Changing a minibinder against a CHRD domain-containing protein

The target is a CHRD domain-containing protein from a Terriglobia bacterium.

Target sequence: MKFACSMIFLGLFASATFAQDAPIVRWKQIVGVITAPGMDNPVAMATDAQGQASAIHAGAGPWSAVSGYARVDLINSSVSFNVTGLVMNGGNNSGLVPANFKVVGTLVCNSGTTDVATAKDTPPVLLSPQGDADFTGQFTTSIPPSCANPLFLIRVPTGRWIATGAVRTQSAQ

Starting binder sequence: DDDRFDLYIQRVPIGDGEPHYLVIVVRPRGPSYAFVTDDKDVVRRIYRAALEVNPTGEIDDDVRDDVGLDD

In silico complex, binder last:
């Protein structure tokens, strides 16, 4: 309402720059990746710290999650996420989590835009033998102030994604 | 049939080739899953299957344009 005075900017590029107007991105579910022979599930292109662009793809095995949630504050670079029952869902390892298995939450920004696509990670979080993880804190480096097309992933640190955020909403608070 | 699910499809560009689509199926009483495909026929078939159970999800406008999901 008071920021209705800024609607000149919103009317021009409403879909491109939301950090000031709607900095809170939520995913109401976390959903595991399924695989089949010949599927590597490339979900985004992102640039690493050395300036190399590459696809973020899934691994060979499917995962399932019972539930999950993620919240990102694009202004403060803060993130919380939780997942329950994120376990492997195929073969001899169905229902299992590898020993001492760590994941990160990843925010992908600007995939498919003229801006440089980025992937920003939380610190590593232990995934329990039951597939449970919970993190609240900040990404290890600042996220870009403009984040179009946000994706949330759960992935092996610097590696393959195993789950994604779903049911995305974006709001002022 | 009361086997409802939500369907979310987002376009995800991968390099200079054909666009890819992140497909997410959310089921309140069954397995939920996600995958990525560049096959527009797969996207059309999933969408048509979802219509049979009256989905309540969201498919991005650029996906609809790419695969011709006008109805």
């Amino acid at each position: 309402m008071k920021f209705a005075c800024s609607m000149i900017f919103l009317g021009l590029f409403a879909s491109a720059t939301f950090a000031q107007d709607a900095p809170i991105v939520r995913w109401k579910q976390i959903v595991g990746v399924i695989t089949a022979p010949g599927m590597d599930n490339p979900v985004a292109m992102a640039t690493d710290a050395q300036g190399q662009a590459s696809a973020i793809h899934a691994g060979a095995g499917p995962w399932s999650a019972v539930s999950g949630y993620a919240r990102v504050d694009l202004i403060n670079s803060s993130v919380s996420f939780n997942v329950t029952g994120l376990v492997m869902n195929g073969g001899n390892n169905s229902g299992l989590v590898p020993a001492n298995f760590k994941v990160v939450g990843t925010l992908v920004c600007n995939s498919g835009t003229t801006d440089v696509a980025t992937a920003k990670d939380t610190p590593p979080v232990l995934l329990s033998p039951q597939g449970d993880a919970d993190f609240t804190g900040q990404f290890t480096t600042s996220i870009p102030p403009s984040c179009a097309n946000p994706l949330f992933l759960i992935r092996v640190p610097t590696g393959r994604w195993i789950a994604t955020g779903a049911v995305r909403t974006q709001s002022a608070q | 049939d009361d086997d409802r699910f939500d369907l979310y499809i987002q376009r995800v560009p991968i390099g200079d080739g054909e666009p890819h689509y992140l497909v997410i199926v959310v089921r309140p009483r069954g397995p939920s899953y996600a995958f990525v495909t560049d096959d527009k026929d797969v996207v059309r078939r999933i969408y048509r299957a979802a219509l049979e159970v009256n989905p309540t999800g969201e498919i991005d406008d650029d996906v609809r344009d790419d695969v011709g999901l006008d109805d």

Every structure and binding outcome described here is a computed prediction, not a measurement.

Problem 1. Do the binder changes I14R, V26T and V36I cost the starting design anything in binding to the target?

Solution. Yes, a great deal of predicted binding is lost. In the starting binder, loop residue I14 rests on target P42, V43, A44 and M45, and V26 meets target Q29. Binder V36, in the third strand, lies against target N41, P42 and V43. The new design cannot be placed reliably, so its contacts are unknown. A charged arginine may suit the nonpolar patch poorly, but any of the changes could be responsible.

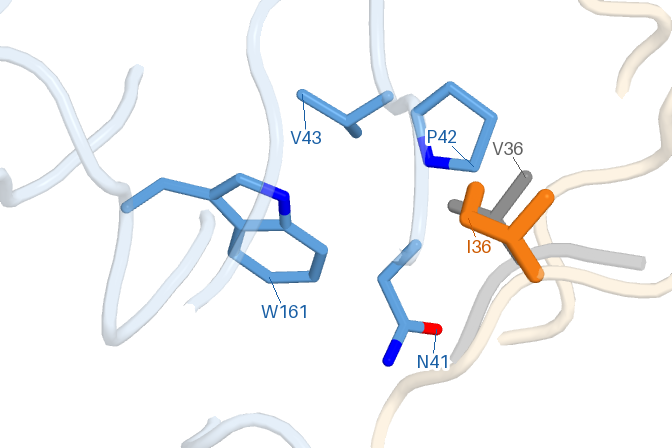
Binder change V36I beside target N41, P42, V43 and W161, with the old side chain gray, the new one orange and target residues blue. These views use one predicted model apiece and draw its polar contacts as dashes; the discussion ignores those that don't recur across predictions.

Problem 2. How should a design with I14L, L22V and V36L rank against the starting design?

Solution. Far below it in predicted binding. All three original residues touch target V43, with L22 reaching it from the binder's second strand. The replacements remain hydrophobic, yet no dependable complex emerges. This suggests that side-chain length and branching matter here as well as greasiness.

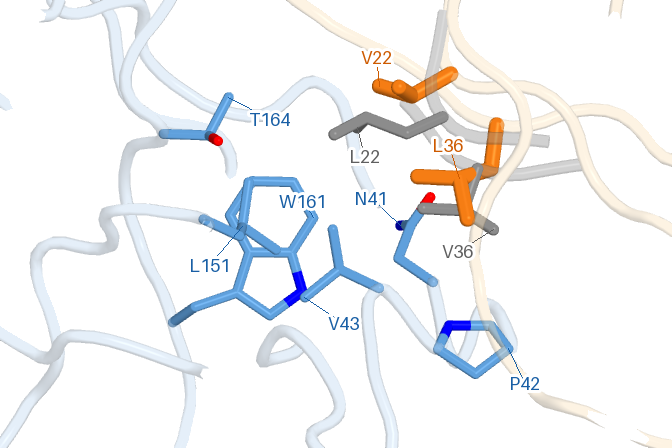
Binder changes V36L and L22V among target N41, P42, V43, L151 and W161.

Problem 3. What is the effect of I14M, Y33Q and F35P on binding?

Solution. Strongly negative in the prediction, so the starting design stays. Its third strand lays Y33 and F35 on target I34, with F35 also reaching target M39. The changed binder has no trustworthy placement to inspect. Proline lacks a backbone NH and may distort that strand, although removing the aromatic rings or putting flexible methionine at position 14 could also contribute.

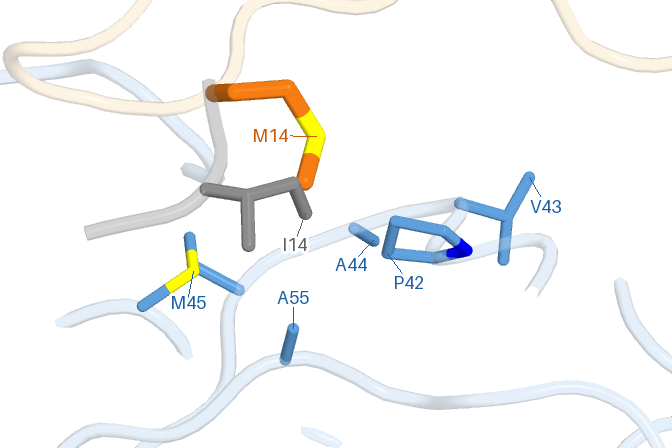
Binder change I14M beside target P42, V43, A44 and M45.

Problem 4. Do Q10H, P13N and D62A cost us anything in binding?

Solution. No, predicted binding improves, and all three are carried forward in the best design so far. Binder Q10, in the first strand, only grazes the target, whereas H10 settles against target L151. Loop residue P13 rests on target G112. N13 keeps that contact, reaches target D115 and hydrogen-bonds to the backbone at target T114 and M45. Asparagine can donate hydrogen bonds where proline cannot, which plausibly suits this target loop. Binder position 62, in a helix, has no stable contact before or after. No single change can be given the credit.

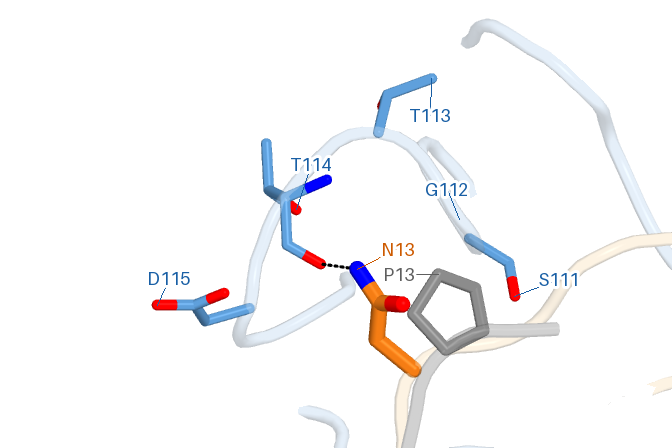
Binder change P13N beside target S111, G112, T113, T114 and D115.

Problem 5. How should a design with D3N, I14V and Y33D rank against the best design so far?

Solution. Above it in predicted binding, so these changes are kept too. Binder I14 touches target P42 and A44 at this stage, while the shorter V14 touches P42 and V43. Nearby, binder R11 and N13 gain hydrogen bonds to the backbone of target G112, though N13 gives up its bond to target M45. The smaller valine may let this stretch sit closer to G112. Binder D33 meets target I34 as the tyrosine does, and position 3 makes no lasting contact either way.

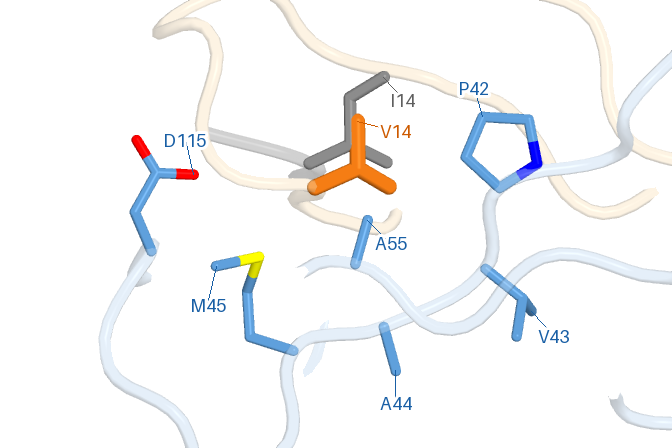
Binder change I14V beside target P42, V43, A44 and M45.

Problem 6. What is the effect of P31T, S32P and D33Y on binding?

Solution. Negative, as predicted by the structures. Binder positions 32 and 33 still meet target V31 and I34 respectively, and T31 adds only a glancing touch on target S64. Farther away, binder R11 and N13 lose hydrogen bonds to target G112, while N13 regains its bond to target M45. Moving the proline along the loop before the third strand may shift how the whole binder sits.

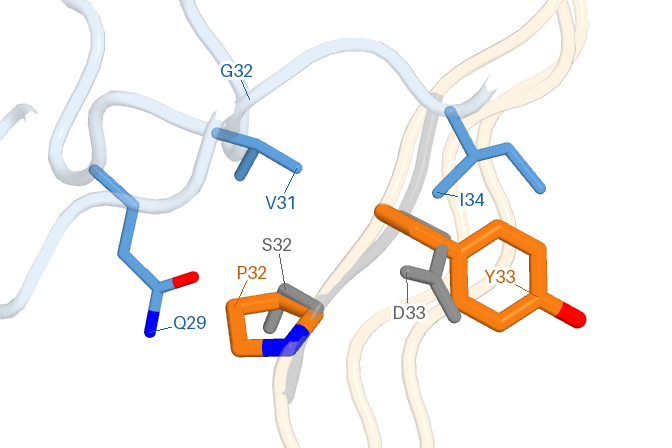
Binder changes D33Y and S32P beside target Q29, V31, G32 and I34.

Problem 7. Do V12I, G15N and V36L cost us any binding?

Solution. Yes, the predicted loss is large. Binder I12 keeps valine's contact with target V43. N15 leans on target M45 in place of glycine's backbone hydrogen bond to target D115, and binder N13 loses hold of target T114 and D115. Binder L36 still covers target N41 to V43 but lacks the backbone bond to N41. Each change adds bulk, apparently at the expense of hydrogen bonding.

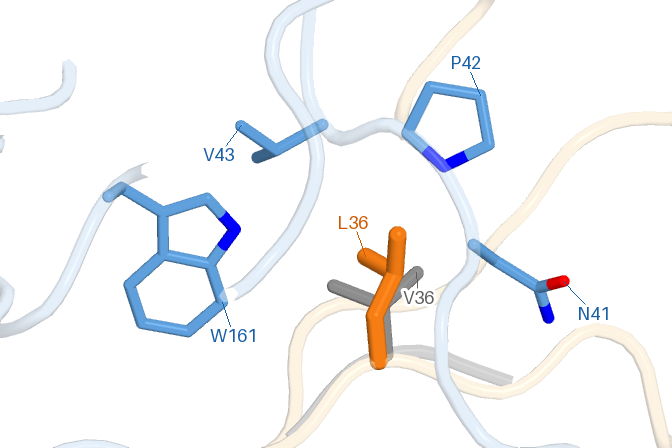
Binder change V36L beside target N41, P42, V43 and W161.

Problem 8. Where should a design with R11M, N13K and A34R rank against the best design so far?

Solution. Far below it, by prediction. Before the changes, binder R11 and N13 bond to the target loop around G112, while binder A34 pairs with the backbone of target G32 and I34 and touches W161. Afterward, the complex is too uncertain to read. Arginine may be too large for alanine's place, and lysine may not reproduce asparagine's hydrogen bonds.

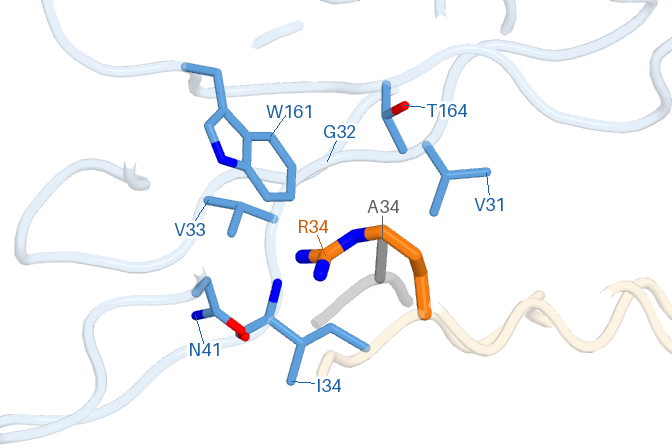
Binder change A34R among target V31, G32, V33, I34 and W161.

Problem 9. What effect do N13P, D33F and D66E have on binding?

Solution. A negative one in the prediction. Restoring proline at binder position 13 removes the hydrogen bonds to target G112, T113 and T114, leaving contact with T114 and A117 and a backbone bond to M45. Binder R11 also leaves target G112 for T114 and N149. Binder F33 still meets target I34, and helix position 66 remains without a stable contact. The missing asparagine amide is a plausible cause, though it is not tested alone.

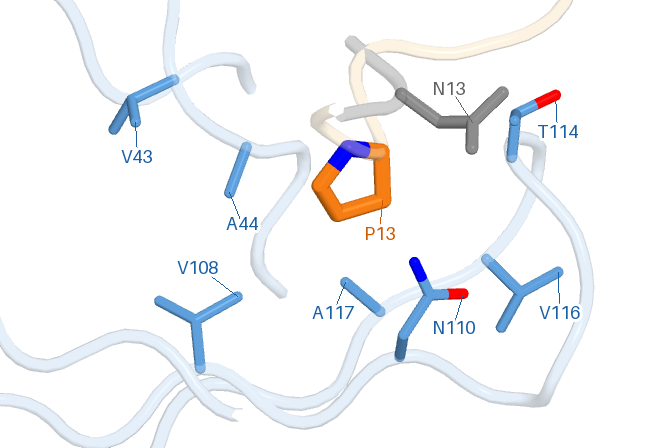
Binder change N13P near target V43, A44, T114 and A117.

Problem 10. Is there any cost in binding from G15F, G17F and V36L?

Solution. Yes, computed binding falls sharply. Neither phenylalanine in the binder loop finds a stable partner, and the backbone bond from G15 to target D115 disappears. Binder L36 again loses the bond to target N41, while binder V14 slips off target V43. Glycine permits backbone angles that other residues resist, so the rings may reshape the loop while offering nothing in return.

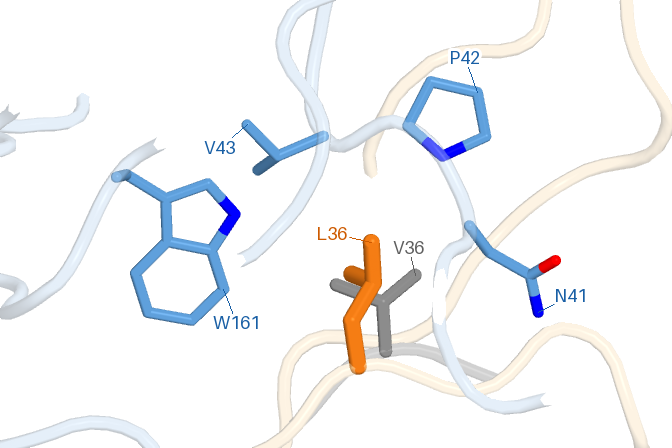
Binder change V36L with target N41, P42, V43 and W161.

Problem 11. How should a design with V14Q, A34G and F35L rank against the best design so far?

Solution. Far lower in expected binding. Polar Q14 merely brushes target P42 and M45, where valine sits against P42 and V43. Binder G34 keeps the strand pairing but has no methyl group to touch target W161, and L35 retains phenylalanine's partners, target I34 and M39. Binder R11 also loses target G112. Strand pairing alone seems insufficient when the packing around it is thinned.

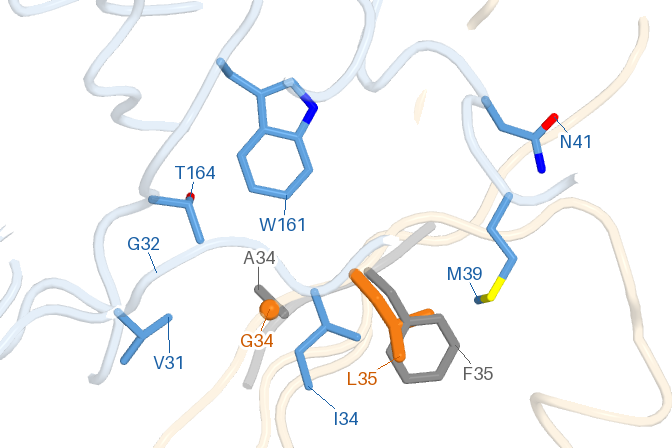
Binder changes A34G and F35L beside target G32, I34, M39 and W161.

Problem 12. How do N13R, V14H and V26F affect binding?

Solution. Negatively, according to the prediction. Binder R13 makes backbone bonds to target M45 and S111 in place of asparagine's bonds along target G112 to T114. H14 keeps target P42 but loses V43, and binder R11 and G15 lose their backbone bonds to target G112 and D115. Binder F26 does reach target Q29 from the second strand, and binder D60 gains a salt bridge to target R168, but these gains apparently cannot offset the rearranged loop.

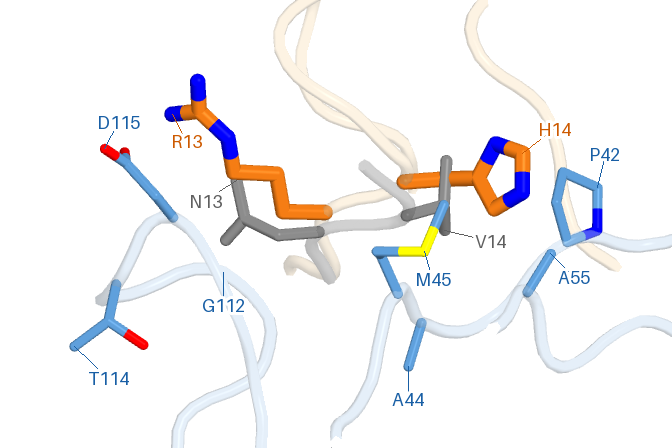
Binder changes N13R and V14H near target P42, M45, G112, T114 and D115.

Problem 13. Do Y8F, G15D and V36I cost us anything in binding?

Solution. Yes, much of the modelled binding is lost. Binder F8 lies on target V167 as tyrosine does. I36 keeps valine's contacts and adds target W161, while binder A34 loses W161. D15 gives up glycine's bond to target D115, and binder N13 draws away from target T114 and D115. Repulsion between the aspartates is possible, but asparagine and phenylalanine at position 15 lose the same bond, so a need for glycine fits better.

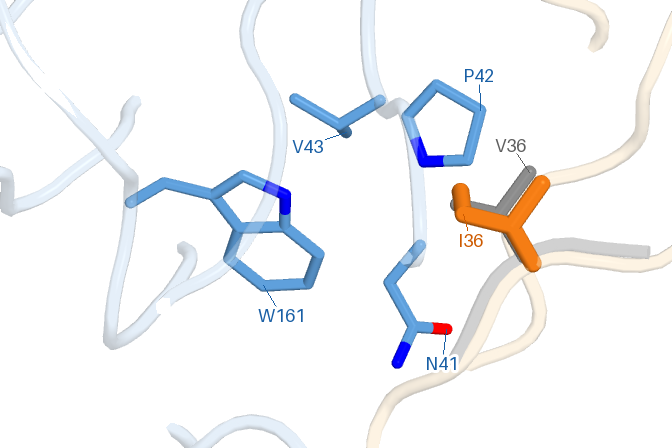
Binder change V36I with target N41, P42, V43 and W161.

Problem 14. Where does a design with H10Q, V12L and D33Y rank against the best design so far?

Solution. Below it in predicted binding. Binder Q10 trades histidine's contact with target L151 for hydrogen bonds to target N149. L12 reaches target L151 as well as V43, and Y33 stays on target I34. Between positions 10 and 12, binder R11 switches from target G112 to N149. The first strand appears to shift, and its new bonds may be worth less than those to G112.

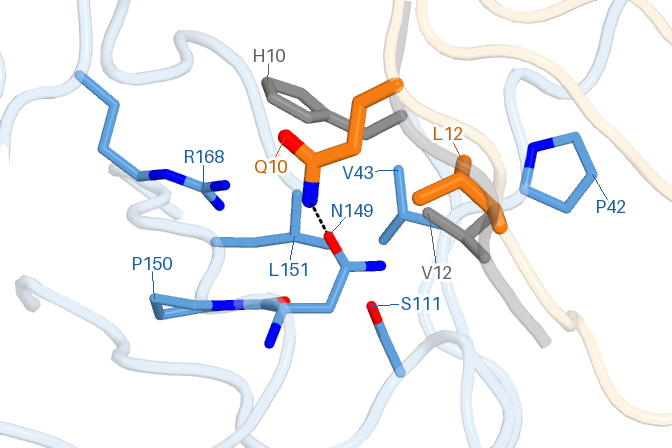
Binder changes H10Q and V12L near target V43, N149 and L151.

Problem 15. What is the effect of N13L, V26A and A34L on binding?

Solution. The predicted effect is strongly negative. Binder L13 lies along target G112 to T114 and pairs with the backbone of S111, but its side chain cannot hydrogen-bond. L34 touches more of the target than alanine does, adding V31, V33 and T164, yet loses its backbone bond to G32, perhaps because its bulk pries the strands apart. Binder position 26 remains marginal, and binder R11 and G15 lose their backbone bonds to target G112 and D115.

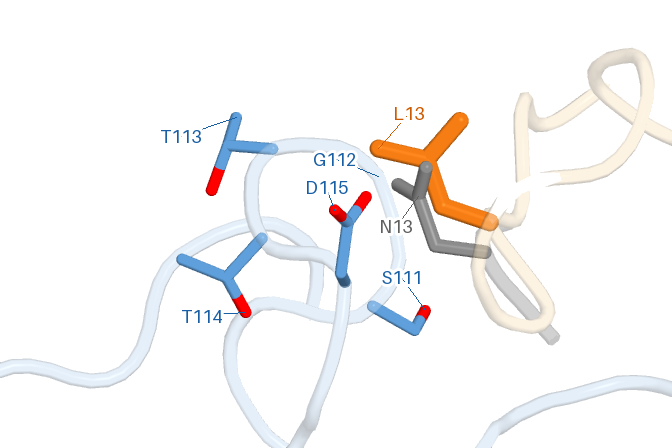
Binder change N13L beside target S111, G112, T113, T114 and D115.

Problem 16. Do G15N, D33N and D60E carry any cost in binding?

Solution. Yes, binding is predicted to weaken. Binder N15 loses glycine's bond to target D115 and only skims target M45. E60 keeps aspartate's charge, but the longer side chain no longer hydrogen-bonds to target N149. N33 stays on target I34, while binder R11 and N13 lose bonds to target G112. These polar contacts seem to depend on precise geometry.

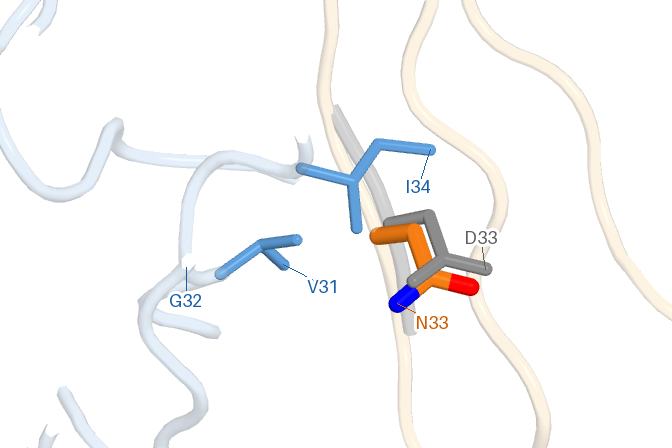
Binder change D33N beside target V31, G32 and I34.

Problem 17. How should a design with V12D, S32Y and D33W rank against the best design so far?

Solution. Far below it in computed binding. Binder D12 leaves valine's partner, target V43, and hydrogen-bonds to target A44 and S111, while neighboring R11 loses target G112. Binder Y32 and W33 meet only the same target residues as before, V31 and I34. Putting a charge in a nonpolar site is probably costly, although the large rings may share the blame.

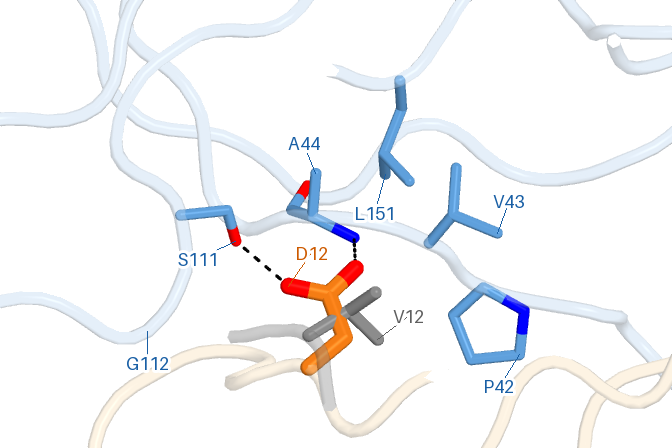
Binder change V12D among target V43, A44, S111 and G112.

The best design overall is the one from Problem 5. It carries D3N, Q10H, P13N, I14V, Y33D and D62A, has a confidently modelled interface, and ranks far above the start in predicted binding.

Final binder sequence: DDNRFDLYIHRVNVGDGEPHYLVIVVRPRGPSDAFVTDDKDVVRRIYRAALEVNPTGEIDDAVRDDVGLDD

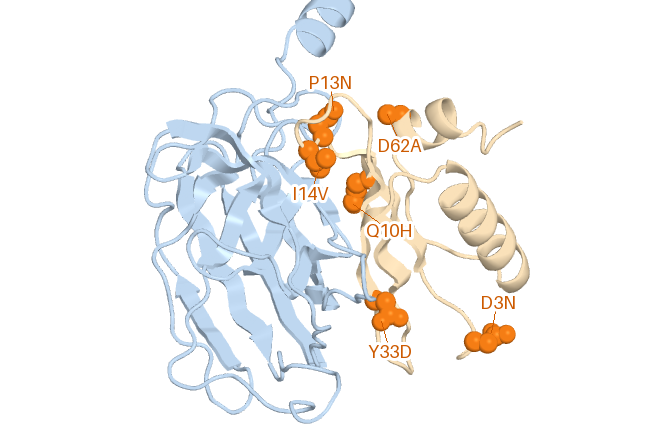
The whole final complex, with the target pale blue, the binder pale orange and side chains that differ from the start as orange spheres.

The predictions favor a binder that hydrogen-bonds to the target in two main regions. In one, binder R11, N13 and G15 hold the target loop from G112 to D115, with a small amide preferred at 13 and glycine at 15. Many lower-ranked designs lose the R11 bond to G112 even when R11 is unchanged. In the other, binder A34 pairs with target G32 and I34, and binder V36 bonds to target N41. Alanine at 34 and valine at 36 appear to be the sizes that fit.

Around these bonds, the predictions favor closely fitted nonpolar side chains: binder V12, V14 and L22 on target V43, I24 on target V31, T164 and A166, and F35 on target I34 and M39. The rings of binder Y8 and H10 cover target V167 and L151, and binder D60 bonds to target N149. Binder position 33 reaches target I34 with many different side chains and shows no need for a ring.

The predictions disfavor extra bulk at binder positions 34 and 36, charge at 12, large or polar residues at 14, and replacement of N13 or G15. Because every design combines changes, each of these preferences is an inference. Together they suggest that added contact is seldom worth displacing the backbone hydrogen bonds.